User: The target is an SMI1/KNR4 family protein from Flavobacteriales.

Target sequence: MEKEKILLEKSKKFLQDVNRQYFENTFKIYAPQKVKDLNIDKFNFEVWETIVNVPDEQFGGQSPYFIFFRNDTLEPFMFHDSGAEGRTPNLEILQKNGKYEIGDEWKG

Starting nanobody, numbered sequentially like the target: QVQLVESGGGLVRTGGSLRLSCAASGSTSARYDVKWYRQAPGLQREWIATIYPRGLTNYASSVEGRFTGSRENEETVYLYLNNLEPEDTAVYYCEVWFIFSETSYWGQGTQVTVSS

Predicted structure:
Amino acid sequence: MEKEKILLEKSKKFLQDVNRQYFENTFKIYAPQKVKDLNIDKFNFEVWETIVNVPDEQFGGQSPYFIFFRNDTLEPFMFHDSGAEGRTPNLEILQKNGKYEIGDEWKG
Amino acid sequence: QVQLVESGGGLVRTGGSLRLSCAASGSTSARYDVKWYRQAPGLQREWIATIYPRGLTNYASSVEGRFTGSRENEETVYLYLNNLEPEDTAVYYCEVWFIFSETSYWGQGTQVTVSS
Repeated sequence: MEKEKILLEKSKKFLQDVNRQYFENTFKIYAPQKVKDLNIDKFNFEVWETIVNVPDEQFGGQSPYFIFFRNDTLEPFMFHDSGAEGRTPNLEILQKNGKYEIGDEWKG
Repeated sequence: QVQLVESGGGLVRTGGSLRLSCAASGSTSARYDVKWYRQAPGLQREWIATIYPRGLTNYASSVEGRFTGSRENEETVYLYLNNLEPEDTAVYYCEVWFIFSETSYWGQGTQVTVSS
């Protein structure tokens, strides 16, 4: 099974488990790489990035919802909802009893 | 340290075009949003467009179809303003939001004036 198909299936499951509306035909998947911000490595592993459009709750229209996967496990660990109201922290993705849940702000 | 510079404003006739730029100089990645706002005299600041990582975009209905955002490189985003109308006259601002550091920066603004 191709890694991209796995990431897509898990992304849909996460969004469904947390009841977030999304536009399925807008999924894009980006190959794993080290993630840097302001020249600082943010993680000690490479990251797949899946992006899907969701309804924008702040401005209307659509905005991207980013789901980040560890390359070594193909498990989602963090998401960023660009369309959420106010400041949009990066939030942890938890897995309990076969179901994904939203955790606290990502701390590393 | 990130420095944010808007440019490209000016005076243009109705129906004309301008290209605004938002340059976030410094040691940055492309993992940031660029939000464009404008403020006309006597009005509240209005969101008009967002250019996300990977070239994704969202537009206010007032500018959709006329304005186009694009990411030139890791440091520069353009906003193309086409078919300009007098009602588009405003100071245009960009806000840069770095996703992973959760840090924002604002530019000082660039004036766009559209004459009849």

Advisor: All structures and outcomes here are computed predictions, with no binding measurements behind them.

User: Would S29I make a stronger or weaker binder?

Advisor: Much weaker, by prediction. Ser29 in CDR1 only grazes target Lys36, and isoleucine finds no stable partner. The pose shifts, and binder Arg54 and Leu56 leave target Ile51. Local contacts don't explain so large an effect.

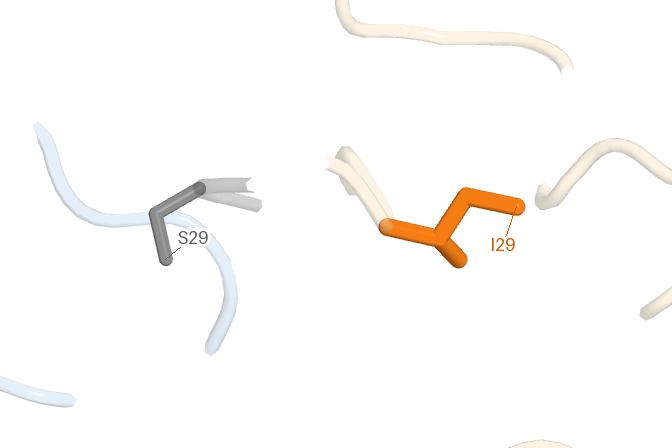
S29I with the old binder overlaid on the new pose, old side chain gray and new orange; target residues, blue in these close-ups, are too distant to appear. Each close-up shows one of several predicted models, with close polar atoms joined by dashes; the discussion ignores those that don't recur across predictions.

User: Is R54F enhancing, neutral or detrimental for affinity?

Advisor: Detrimental, the prediction says. In CDR2, phenylalanine keeps arginine's packing against target Tyr30 and Ile51 but loses the salt bridge to Glu49, and the pose moves. That acid probably wants a polar partner.

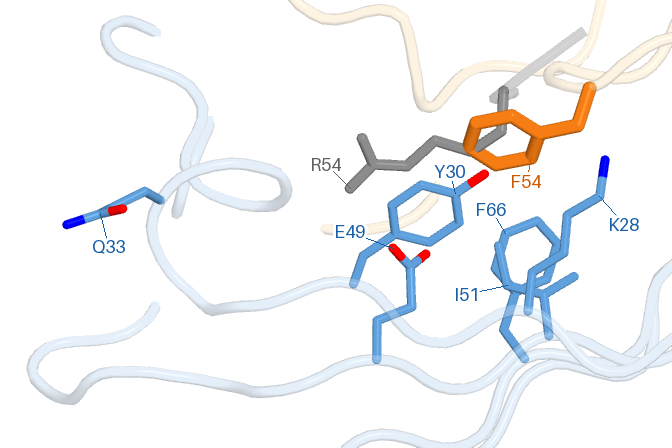
R54F near target Tyr30, Glu49 and Ile51.

User: Which way does binding move with T28D/Y52L?

Advisor: Sharply downward in the prediction, with no reliable pose. Previously, Thr28 in CDR1 brushes target Leu38 and Asn39, while Tyr52 in CDR2 rests on target Ser63, Pro64 and Ser82. Either mutation could be responsible.

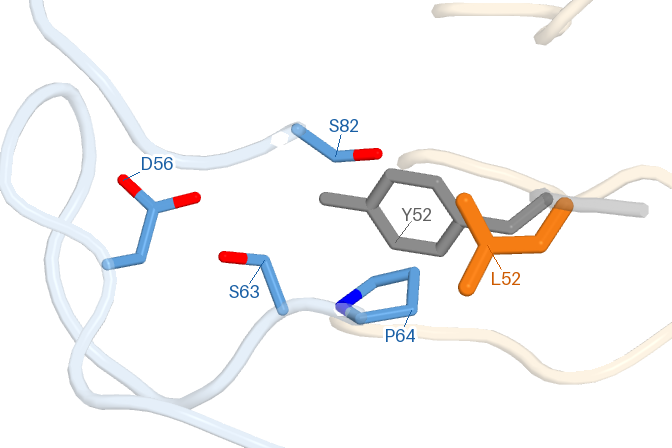
Y52L overlaid on the earlier pose, near target Ser63, Pro64 and Ser82.

User: Does Y52N raise binding?

Advisor: No, it lowers predicted binding greatly. Asparagine gives up tyrosine's contacts and meets target Phe66 in a shifted pose. It is probably too small to replace the ring's packing.

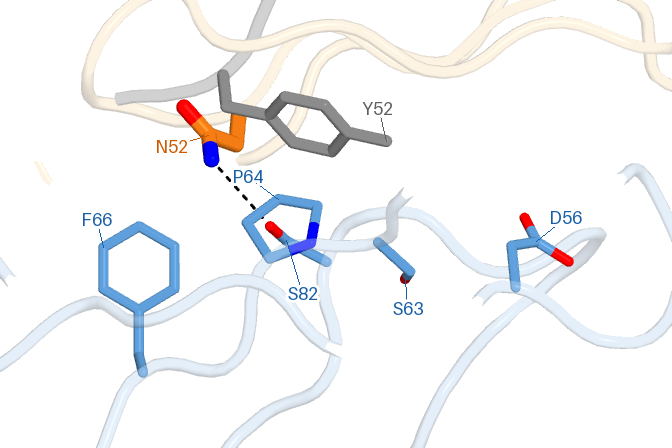
Y52N near target Ser63, Pro64, Phe66 and Ser82.

User: Might R54F/F100Y bind more poorly?

Advisor: No, similar binding is expected. Phe54 again lacks the salt bridge. In CDR3, Tyr100 keeps phenylalanine's packing on target Val35, Phe43, Phe68 and Met78, and adds hydrogen bonds to Asp37 and Glu49. Since R54F alone fares worse, tyrosine seems to compensate, perhaps by partnering Glu49. The starting design remains the current lead.

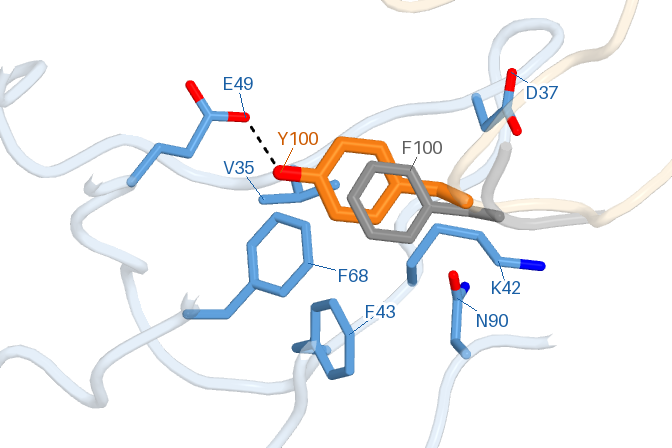
F100Y among target Val35, Asp37, Phe43, Glu49 and Phe68.

User: Does E102Q raise, lower or preserve binding?

Advisor: It lowers predicted binding. Glutamine in CDR3 removes a repulsion with target Glu105 and bonds to Trp106's backbone, but loses glutamate's packing on Pro89 and its bond to Asn90's side chain. Those losses may outweigh the relief.

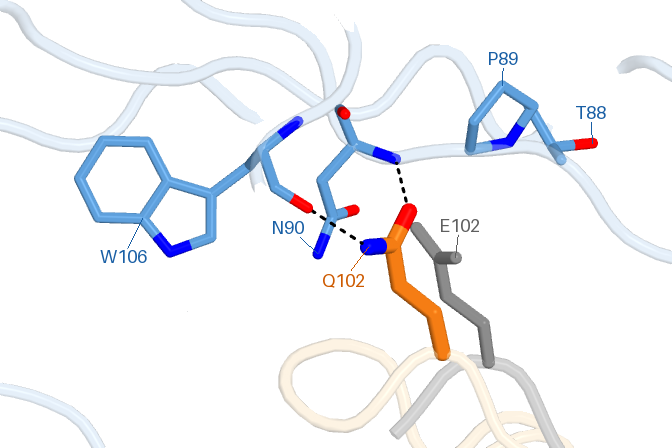
E102Q beside target Pro89, Asn90 and Trp106.

User: Would R54H/L56Y bind more strongly or more weakly?

Advisor: More strongly, by prediction, so this candidate becomes the current lead. His54 keeps target Tyr30 and Ile51 and replaces the Glu49 salt bridge with a hydrogen bond. Tyr56, also in CDR2, covers target Ile51 and Pro64 as leucine did, with a broader surface. The pose shifts, letting binder Asp33 bond to target His80 and binder Lys35 to the backbone of target Gly86. Neither mutation can be credited alone.

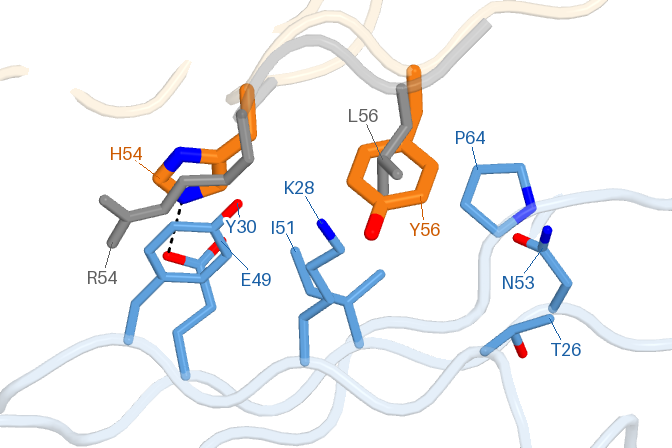
R54H/L56Y against target Tyr30, Glu49, Ile51 and Pro64.

User: How would you classify Y52W?

Advisor: As detrimental to predicted affinity. Tyr52 now packs on target Pro64, Phe66 and Thr88 and bonds to Ser82. Tryptophan keeps that bond and reaches Ser63, but leaves Thr88, as does binder Lys35. The larger ring may displace its neighbors.

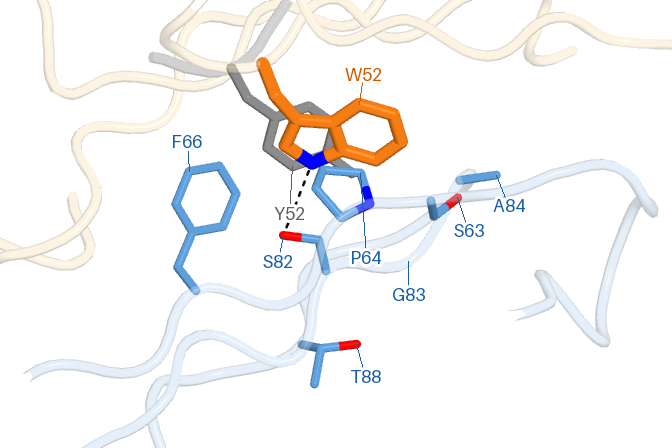
Y52W among target Ser63, Pro64, Phe66, Ser82 and Thr88.

User: Where does D33H take binding?

Advisor: Downward, as modelled. Asp33 in CDR1 bonds to target His80 and Thr88. Histidine keeps the His80 bond and touches Phe66 and Gly86, but both it and binder Lys35 lose target Thr88. Extra packing apparently cannot replace this polar network.

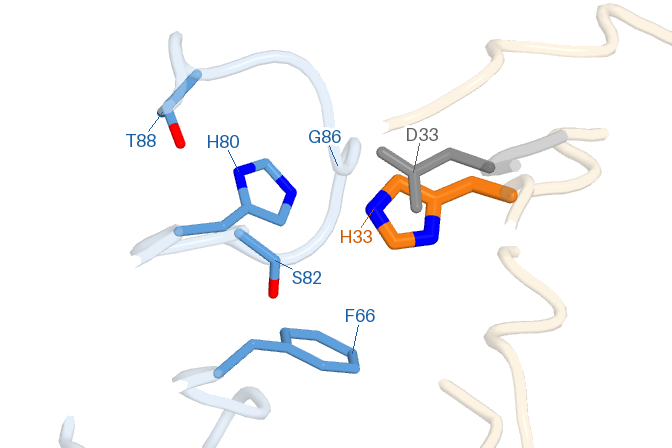
D33H near target Phe66, His80, Gly86 and Thr88.

User: Does D33N improve binding?

Advisor: No, predicted binding falls steeply. Despite its similar size, asparagine loses target His80 and Thr88, bonding to Gly86's backbone in a shifted pose. This suggests the carboxylate itself matters.

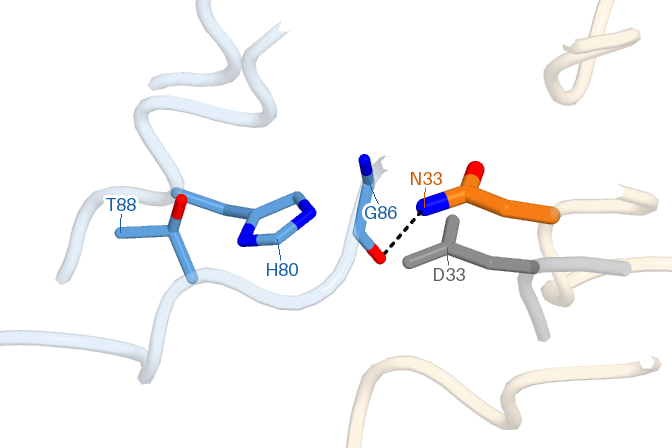
D33N near target His80, Gly86 and Thr88.

User: Should W97F be expected to bind more poorly?

Advisor: No, better binding is predicted, and it becomes the current lead. Both rings at this CDR3 position only skim target His80 and Thr88, with phenylalanine also brushing Asn90. Elsewhere, binder Phe100 and Glu102 engage target Trp106, and binder Asn58 bonds to target Ser82. The smaller ring may help indirectly, letting the loop settle.

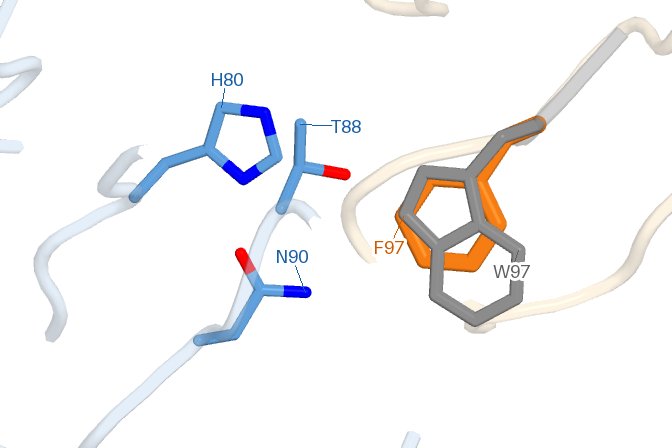
W97F near target His80, Thr88 and Asn90.

User: Consider R31N/N58K. Is binding raised, lowered or preserved?

Advisor: Lowered, in the prediction. Position 31 in CDR1 loses its salt bridge to target Glu49. Position 58 in CDR2 trades target Phe59, Ser63 and Ser82 for a salt bridge to Asp56 and backbone bonds to Gly60 and Gln62. The blame cannot be divided.

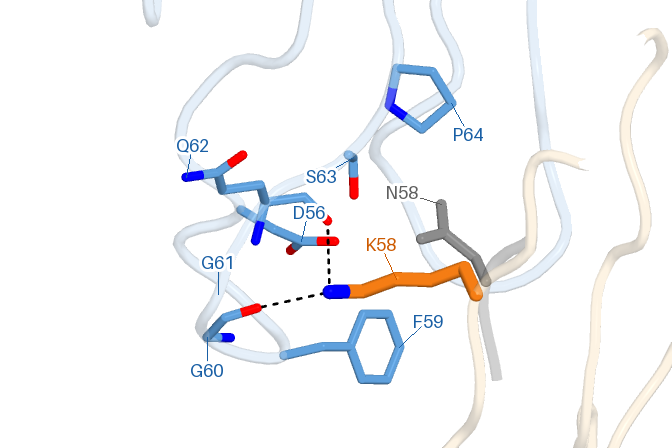
N58K near target Asp56, Phe59, Gly60, Gln62 and Ser63.

User: Is D33L/F98S a stronger or weaker binder?

Advisor: Weaker, as computed. Leu33 touches target Phe66 but cannot make aspartate's bonds to His80 and Thr88. Ser98 in CDR3 loses phenylalanine's packing on target Asp37 and Leu38. The pose shifts, and either loss could contribute.

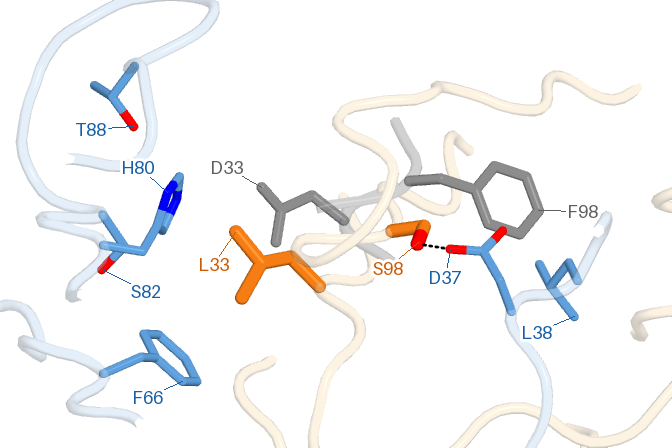
D33L/F98S near target Asp37, Leu38, Phe66, His80 and Thr88.

User: With Phe97 in place, is Y52W enhancing, neutral or detrimental?

Advisor: Detrimental again, by prediction. Tryptophan adds packing on target Ser63, Ser82 and Ala84 but leaves Thr88, and binder Asp33 and Lys35 lose their bonds to that threonine. Bulk here seems to disturb the polar network.

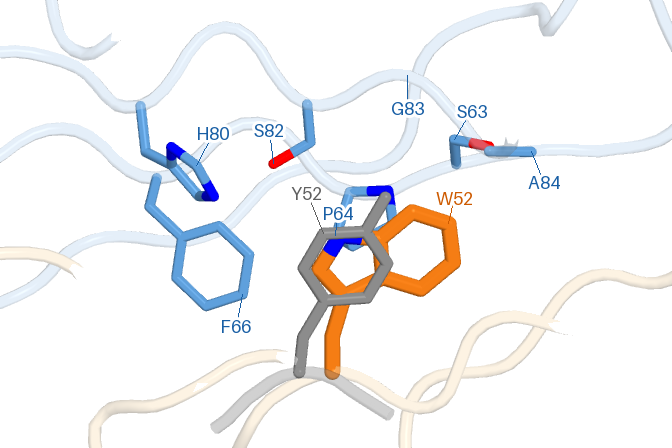
Y52W among target Ser63, Pro64, Phe66, Ser82 and Ala84.

User: Which direction does binding go with P53Y?

Advisor: Far downward, in the model. Tyrosine keeps proline's contact with target Phe66 and bonds to Glu49, but the pose shifts and binder Asp33 loses target His80 and Thr88. Compact, rigid proline may hold CDR2 in shape.

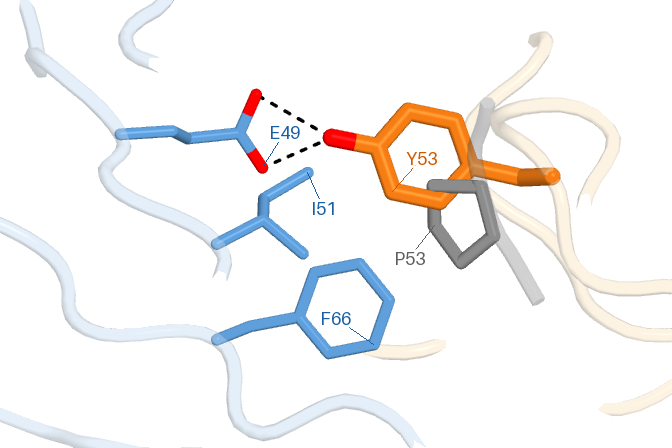
P53Y near target Glu49, Ile51 and Phe66.

User: Does P53R/Y56R raise binding?

Advisor: No, it lowers predicted binding. Arg53 keeps target Phe66 and gains a salt bridge to Glu49. Arg56 keeps target Ile51 and bonds to Thr26 and Asn53, but leaves Pro64. The pose moves and binder Asp33 again loses its bonds, which may outweigh these gains, though neither mutation is isolated.

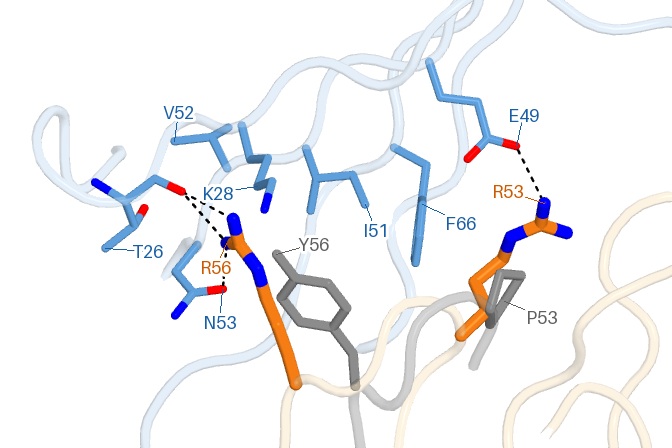
P53R/Y56R near target Thr26, Glu49, Ile51, Asn53 and Phe66.

User: Might Y56F bind more poorly?

Advisor: Yes, poorer binding is expected. Phenylalanine packs on target Ile51 and Pro64 just as tyrosine does, yet binder Asp33 and Lys35 lose target Thr88. The hydroxyl seems to matter, but its contacts don't show why.

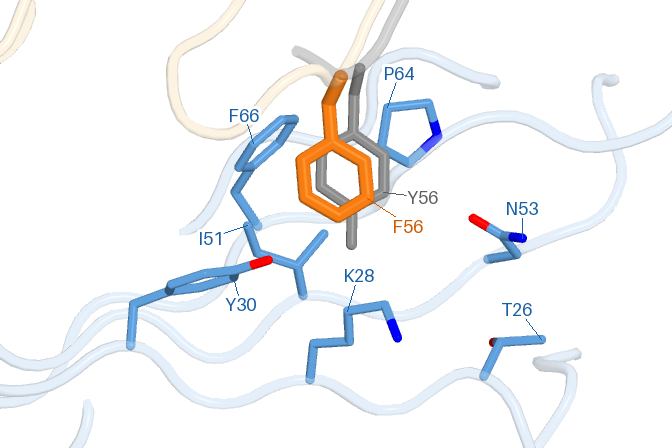
Y56F against target Ile51 and Pro64.

User: Which design is best overall, and what does this target want?

Advisor: The best carries R54H/L56Y/W97F and is predicted to bind far better than the start, with a confidently modelled interface.

Final sequence: QVQLVESGGGLVRTGGSLRLSCAASGSTSARYDVKWYRQAPGLQREWIATIYPHGYTNYASSVEGRFTGSRENEETVYLYLNNLEPEDTAVYYCEVFFIFSETSYWGQGTQVTVSS

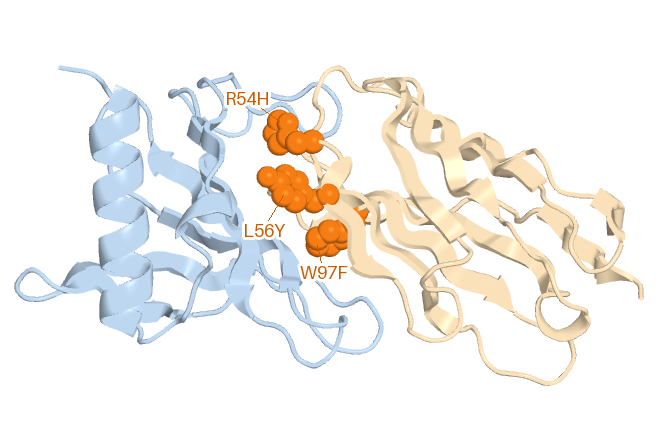
The final complex, with the target pale blue, the binder pale orange and the mutated side chains as orange spheres.

The predictions favor a polar network surrounded by well-fitted rings. Binder Asp33 bonds to target His80 and Thr88, supported by binder Lys35, and many weaker candidates disrupt this arrangement.

In CDR2, they favor Tyr52 against target Pro64, Phe66 and Ser82, proline at binder position 53, and Tyr56 over target Ile51 and Pro64. Binder position 54 suits a side chain such as histidine, which can pack on target Tyr30 while bonding to Glu49, an acid also held by binder Arg31.

In CDR3, they favor phenylalanine over tryptophan at 97 and glutamate over glutamine at 102. An aromatic ring at 100 fills the hydrophobic patch around target Val35, Phe43, Phe68 and Met78, while binder Phe98 rests on target Asp37 and Leu38.

The predictions argue against isoleucine at binder position 29, a much smaller or larger side chain at 52, and replacing Asp33 or Pro53. New contacts tend not to pay when they cost the bonds to target His80 and Thr88.